# Mutating a minibinder against corrinoid adenosyltransferase

The binder covers a surface of corrinoid adenosyltransferase made up of a phenylalanine-bearing loop, neighbouring helices with hydrophobic and charged side chains, and a tryptophan-containing tail. Each effect reported here is computed from a predicted structure, and nothing is measured.

Target sequence: MKIYTKTGDKGMTSLVGGTRVAKNSVRLEAYGGVDELNSYLGFIRSFEIDIAVKQEIIAIQNILFSVGGNLATDTTVEGIKAKLVVTEEEVIRLEQAMDKMDMELPPLTSFILPGGGSAASVCHIARTVCRRVERRILDVAEEYPVDELLIKYINRLSDYLFVLARKLAFEAGVEEVKWGSWKK

Starting binder: SRERRREAREILFNILEAFGDPDYEEYGEGDDEALYERGEELYYEHPDSDHAAQTRWLLRQAARLLQ

Predicted starting complex, target first:
């Protein structure tokens, strides 16, 4: 049986039994999810939206690229250390961006259905993917050290994407649909 | 004010209804703090809910209105 990694491996055994393949699966789910999230961010910025928002998304995508690399790093290998990829400043930047957008939006007074035009709808998809990615990163954190700031950043990012989706709908002039608005 | 508290209660009822709390209508005007605390419990009990992102924002607005 082979462990599928490189030449000379016993990869068949690793494909079945919860060996090195199982450990790689935990990390693969996390960094593969970060790649998926990053792809949806690229989709959001493909729409006709404010240039400042596109610039912010690109900055976030650069950080997520590094986050993916960090999560793919096997820290159990001797001499390998996870590179610090998220600073407190990056988390604060997300928080400040959310606060600014929140000030420009009407208060949320009811649950809304995800939507609000194409850009906002993709942003809501990215938000839910981000929340799934957070869960996968926490799965990695149960087995390997993961930087607390990295986890914090992903958590904040899902909140940022919610507010951004509201901003994108607002700027598109699309009214948010309240949950239960069809009831009497 | 009385109007702000009514608006806060409506937000909090929306939260409890979304999470399927069967008794949310039993909260009266004197129960605002208990109602808010129940909303917070639901938020923390269901971190992966599709409701979770909105619940935090709704709780913030309800808290502002209750002050």
């Amino acid at each position: 049986m082979k462990i599928y990694t490189k030449t000379g491996d016993k990869g068949m055994t690793s494909l079945v039994g919860g060996t090195r393949v199982a450990k790689n699966s935990v990390r693969l789910e996390a960094y593969g999810g970060v790649d998926e999230l990053n792809s949806y961010l690229g989709f959001i910025r493909s729409f006709e939206i404010d240039i400042a928002v596109k610039q912010e998304i690109i900055a976030i995508q650069n950080i997520l690229f590094s986050v993916g690399g960090n999560l793919a790093t096997d820290t159990t290998v001797e001499g390998i250390k996870a590179k610090l990829v998220v600073t407190e400043e990056e988390v604060i930047r997300l928080e400040q961006a959310m606060d600014k957008m929140d000030m420009e939006l009407p208060p949320l007074t009811s649950f809304i259905l995800p939507g609000g035009g194409s850009a906002a709808s993709v942003c809501h998809i990215a938000r839910t993917v981000c929340r799934r990615v957070e869960r996968r990163i926490l799965d990695v954190a149960e087995e390997y050290p993961v930087d607390e700031l990295l986890i914090k950043y992903i958590n904040r990012l899902s909140d940022y994407l919610f507010v951004l989706a509201r901003k994108l709908a607002f700027e598109a002039g699309v009214e948010e649909v309240k949950w239960g608005s069809w009831k009497k | 004010s009385r109007e702000r508290r009514r608006e806060a209660r409506e937000i909090l009822f929306n939260i409890l209804e979304a999470f399927g709390d069967p008794d949310y209508e039993e909260y009266g005007e004197g129960d605002d703090e208990a109602l808010y605390e129940r909303g917070e419990e639901l938020y923390y009990e269901h971190p992966d809910s599709d409701h979770a992102a909105q619940t935090r924002w709704l709780l913030r607005q309800a808290a502002r209105l209750l002050q």

The 67-residue binder engages through helix 1, helix 3 and the loop preceding helix 3. All residues numbered above 67 belong to the target. Each mutant is made from, and compared with, the best design so far, called the incumbent.

## p.Asp50Glu/p.Gln54Gly

Binder loop residue Asp50 grazes target Arg127, while Gln54 in helix 3 lies against Phe111, Ile112 and Phe162 and hydrogen-bonds to the Ile112 backbone. Once both mutations are introduced, predicted binding weakens. Glu50 finds no stable partner, and Gly54 hardly reaches the target. Losing the glutamine side chain is a likely cause, although the mutations are not separated.

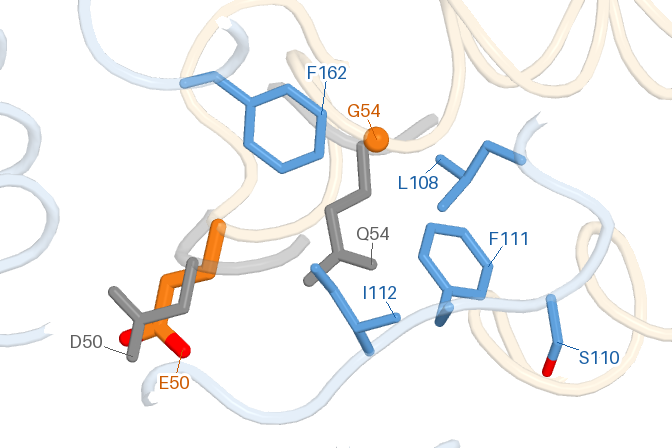
The p.Asp50Glu/p.Gln54Gly site, with old side chains gray, new ones orange, and target residues including Phe111, Ile112 and Phe162 blue. Only one of the repeated predictions is pictured each time, with dashes for its possible hydrogen bonds; the discussion ignores those that don't recur across predictions.

## p.Asn14Ser/p.Gln54Asn

Both mutations shorten a side chain that bonds to the target backbone: Gln54 at Ile112, and helix 1 residue Asn14 at Phe111. Against the incumbent, this mutant loses on predicted affinity. Ser14 gives up its hydrogen bond and its contact with Trp179, while Asn54 keeps its bond but packs less extensively. New salt bridges elsewhere apparently cannot compensate.

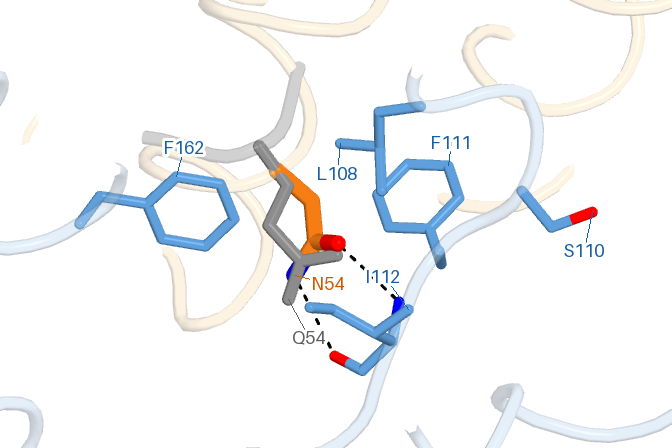
The p.Gln54Asn site with target Phe111, Ile112 and Phe162.

## p.Pro47Gly/p.Arg56Leu

The backbone of binder loop residue Pro47 hydrogen-bonds to target Arg131, and Arg56 in helix 3 pairs with Asp159. The mutations are predicted to leave the binder holding the target about as tightly, and neither is kept. Gly47 preserves the bond, which needs no side chain. Binder positions 56 and 60 both lose salt bridges, suggesting that these contribute little.

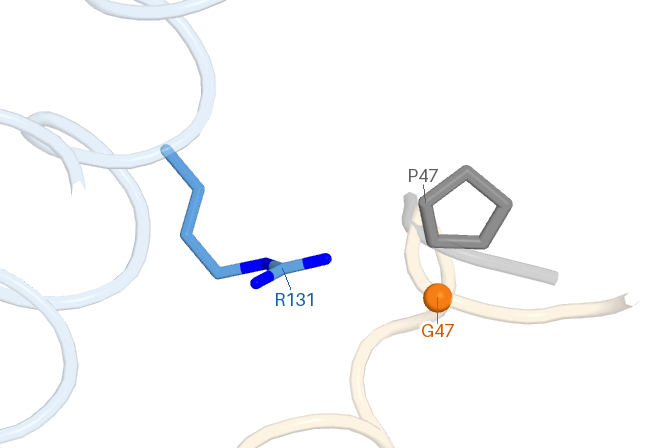
The p.Pro47Gly site with target Arg131.

## p.Asp48Glu

In the same binder loop, Asp48 only brushes target Arg131. Modelled binding after the mutation is about the same, so Asp48 stays. The longer glutamate forms a salt bridge with Arg135, whose benefit may be offset by the cost of shedding water.

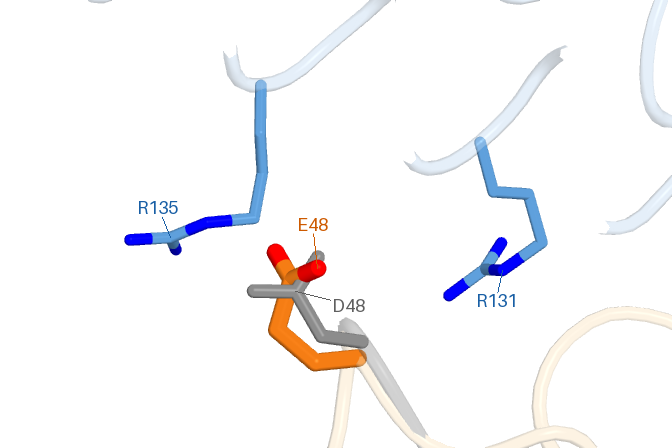
The p.Asp48Glu site with target Arg131 and Arg135.

## p.Gln54Phe/p.Trp57Asn

Binder Gln54 bonds to the target loop, and Trp57, one turn along, rests on Asp102, Phe162 and Val163. Once both are replaced, the design is predicted to be a far weaker binder. No reliable arrangement of the complex emerges, so new contacts cannot explain the result. Phenylalanine cannot supply glutamine's hydrogen bond, however, and asparagine lacks tryptophan's broad surface.

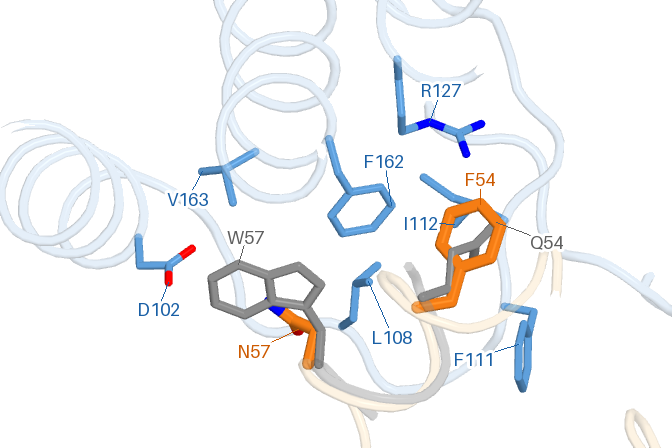
The p.Gln54Phe/p.Trp57Asn site with target Asp102, Phe111, Ile112, Phe162 and Val163.

## p.Asn14Gln

Binder Asn14 bonds to the backbone of target Phe111 and lies against that residue and Trp179. The mutant wins on predicted affinity and becomes the incumbent. Gln14 hydrogen-bonds to Ser110 and the backbones of Thr109 and Phe111, and contacts Trp182. One extra methylene seems to put more of the loop within the amide's reach, outweighing a lost salt bridge between binder Glu17 and target Lys183.

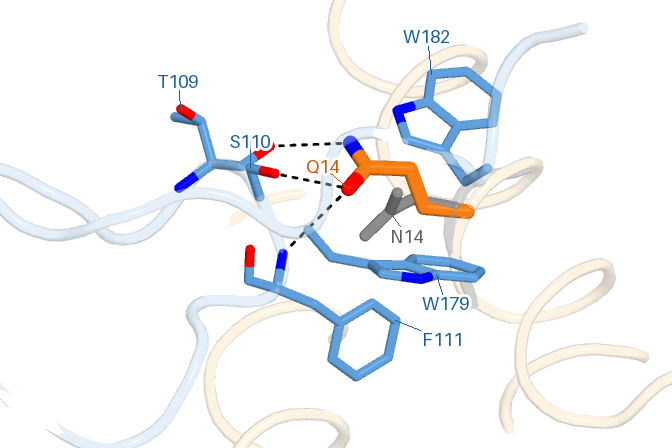
The p.Asn14Gln site with target Thr109, Ser110, Phe111, Trp179 and Trp182.

## p.Glu17Val/p.Ala53Ile

Glu17 in helix 1 now sits against target Trp179 and Trp182, and Ala53 in helix 3 touches Phe162. The mutations are expected to leave the binder gripping more tightly, and both are carried forward. Val17 retains both tryptophans, Ile53 adds contact with Asp159, and binder Asp50 gains a salt bridge to Arg131. Branched hydrophobic side chains plausibly suit these aromatic patches, though neither mutation can be credited alone.

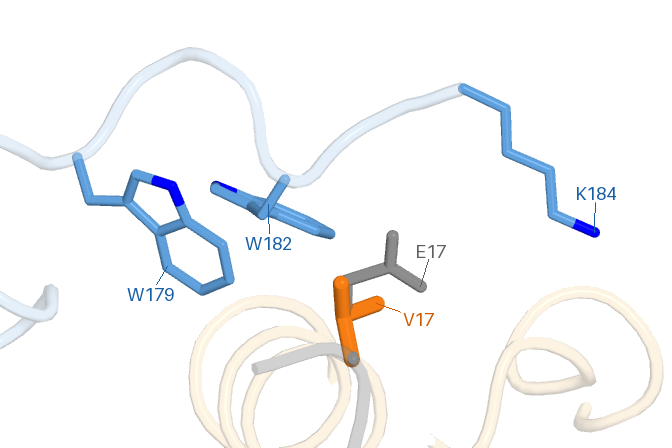
The p.Glu17Val site with target Trp179, Trp182 and Lys184.

## p.Gln54Trp/p.Leu58Val

In helix 3, Gln54 contacts target Leu108, Phe111 and Phe162 while bonding to Ile112, and Leu58 spans Leu108 through Phe111. Computed binding after these mutations is far weaker. Trp54 keeps the backbone bond and reaches Pro114 and Arg127, but Val58 loses Thr109, and binder Gln14 no longer bonds to it. The bulky ring, the shorter valine or both may unsettle the fit along the loop.

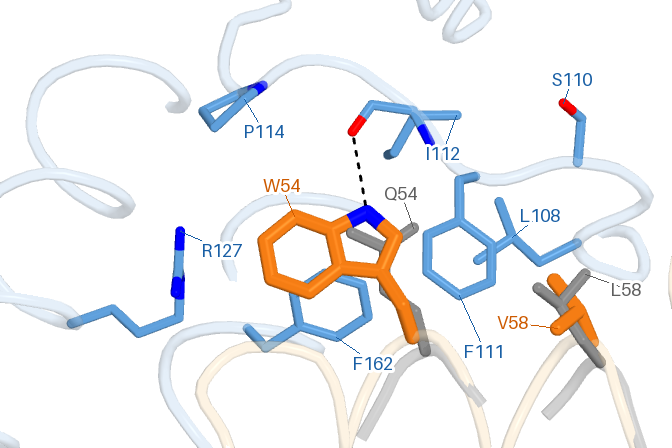
The p.Gln54Trp/p.Leu58Val site with target Phe111, Ile112, Pro114, Arg127 and Phe162.

## p.Ile11Tyr/p.Ala18Phe

On helix 1, Ile11 touches target Thr109, and Ala18 meets Phe111 and Trp179. Once the two rings are introduced, the design becomes a weaker binder in the prediction. Both keep their predecessors' partners, while binder Leu58 loses Leu108. Crowding is possible, but the contacts offer no clear explanation.

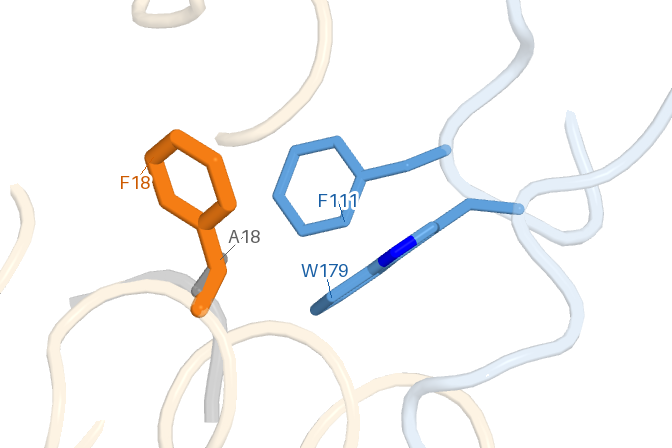
The p.Ala18Phe site with target Phe111 and Trp179.

## p.Ile15Phe/p.Gln61Leu

Ile15 in helix 1 leans on target Phe111, and Gln61 in helix 3 on Pro107. Against the incumbent, the mutant loses heavily on predicted affinity. Phe15 still meets Phe111, but Leu61 moves to Thr109, which binder Ile11 no longer contacts. The target loop may sit less well between the helices, with either mutation responsible.

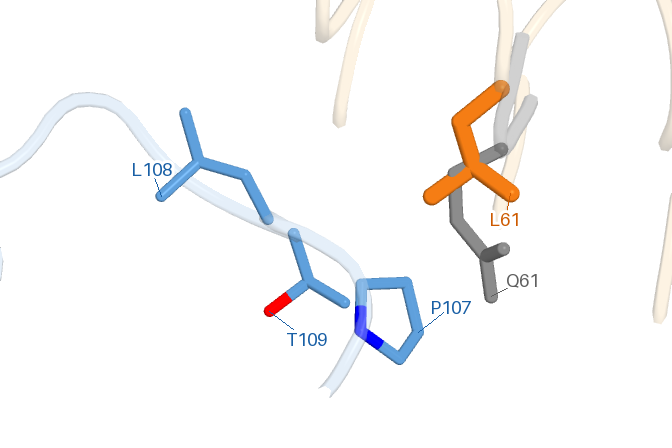
The p.Gln61Leu site with target Pro107, Leu108 and Thr109.

## p.Ile53Arg

Binder Ile53 lies against target Asp159 and Phe162. Arginine is expected to leave binding about as tight, and Ile53 is retained. Arg53 forms salt bridges with Glu134 and Asp159 and a hydrogen bond with Ser158. These gains are probably balanced by leaving Phe162 and approaching the positively charged Arg131.

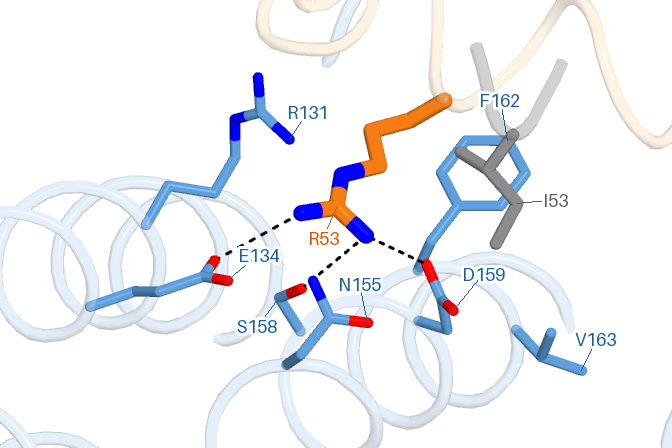
The p.Ile53Arg site with target Arg131, Glu134, Ser158, Asp159 and Phe162.

## p.Gln14Asn/p.Asp50Ser

Binder Gln14 bonds along target Thr109 to Phe111, and Asp50 pairs with Arg131. Predicted binding after both are shortened is far weaker. Asn14 touches Phe111 and Trp182 without those hydrogen bonds, Ser50 cannot form the salt bridge, and binder Glu10 and Phe13 lose contacts with the target's tail. This agrees with the earlier advantage of Gln14, although Ser50 may share responsibility.

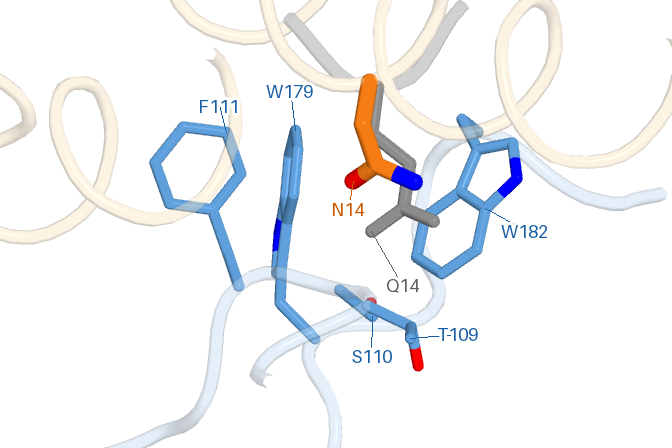
The p.Gln14Asn site with target Thr109, Ser110, Phe111 and Trp182.

## p.Ile15Val

Binder Ile15 contacts target Phe111. Once valine is introduced, modelled binding is neither appreciably tighter nor weaker, and the incumbent stands. Val15 still reaches Phe111, so isoleucine's extra carbon appears dispensable.

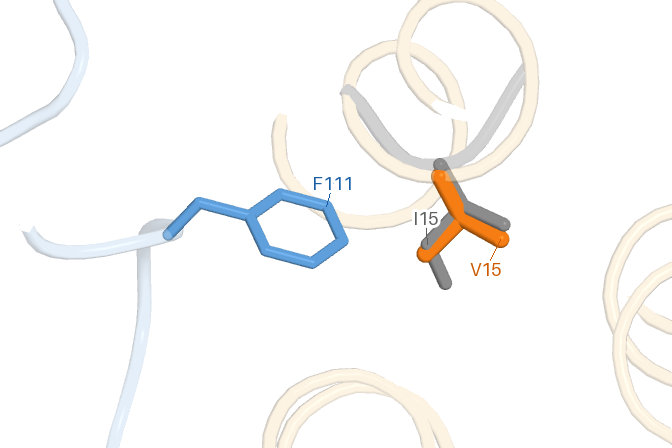
The p.Ile15Val site with target Phe111.

## p.Leu58Tyr/p.Gln61Phe

Binder Leu58 and Gln61 together cover the target loop from Pro107 to Phe111. Against the incumbent, this mutant loses by a wide margin on computed affinity. Its placement is too uncertain to assign contacts, though two aromatic rings may be more than this surface accommodates.

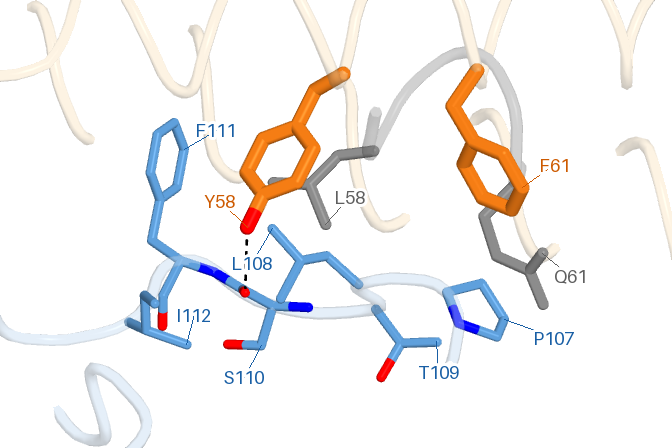
The p.Leu58Tyr/p.Gln61Phe site with target Pro107 through Ile112.

## p.Ala18Val/p.Trp57Met

Binder Ala18 faces target Phe111 and Trp179, while Trp57 now contacts Leu108, Phe162, Val163 and Arg166. The mutations are predicted to leave the binder holding more tightly, and both are kept. Val18 retains the same partners, Met57 touches only Leu108 and Phe162, and binder His51 leaves Phe111. The contacts alone do not explain the gain; valine may fill its space better, or flexible methionine may fit more easily.

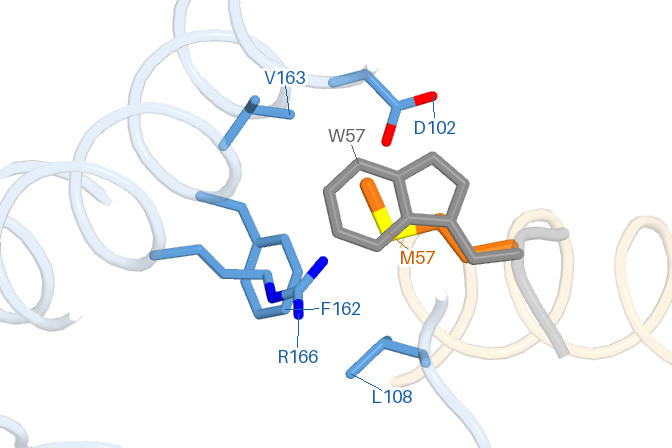
The p.Trp57Met site with target Leu108, Phe162, Val163 and Arg166.

## p.Asn14Gln/p.Glu17Val/p.Ala18Val/p.Ala53Ile/p.Trp57Met

The best design combines these five mutations and is predicted to bind far more tightly than the starting binder.

Final binder: SRERRREAREILFQILVVFGDPDYEEYGEGDDEALYERGEELYYEHPDSDHAIQTRMLLRQAARLLQ

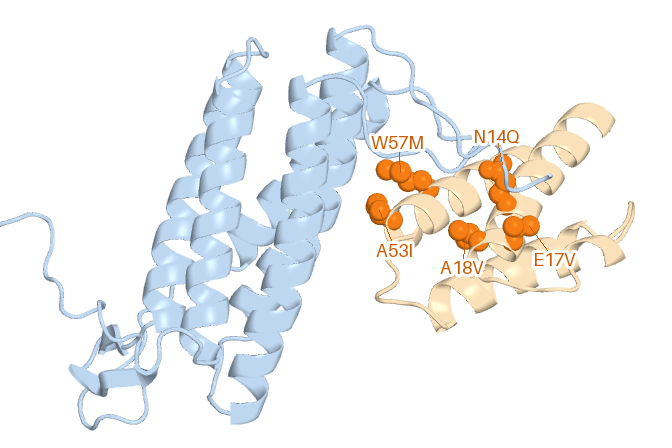
The final complex, with the target pale blue, the binder pale orange and side chains that differ from the start as orange spheres.

The predictions favor a binder that hydrogen-bonds to the target backbone from Thr109 to Ile112 through glutamines at binder positions 14 and 54. Gln14 is supported by a single mutation. Every replacement of Gln54 fares worse, though always alongside a second change.

Around these anchors, they favor moderately sized hydrophobic side chains: Ile11 and Leu58 along the target loop, isoleucine or valine at 15 against Phe111, Val17 and Val18 by Trp179, and Ile53 and Met57 on Phe162. Peripheral charges seem less decisive, since new salt bridges from positions 48 and 53 bring no clear gain, although Asp50 may be worth keeping opposite Arg131.

The predictions disfavor shortening either anchoring glutamine, replacing Gln61 with a hydrophobic residue, or placing aromatic rings at binder positions 11, 15, 18, 54 or 58, with the caution that most of this evidence comes from paired mutations.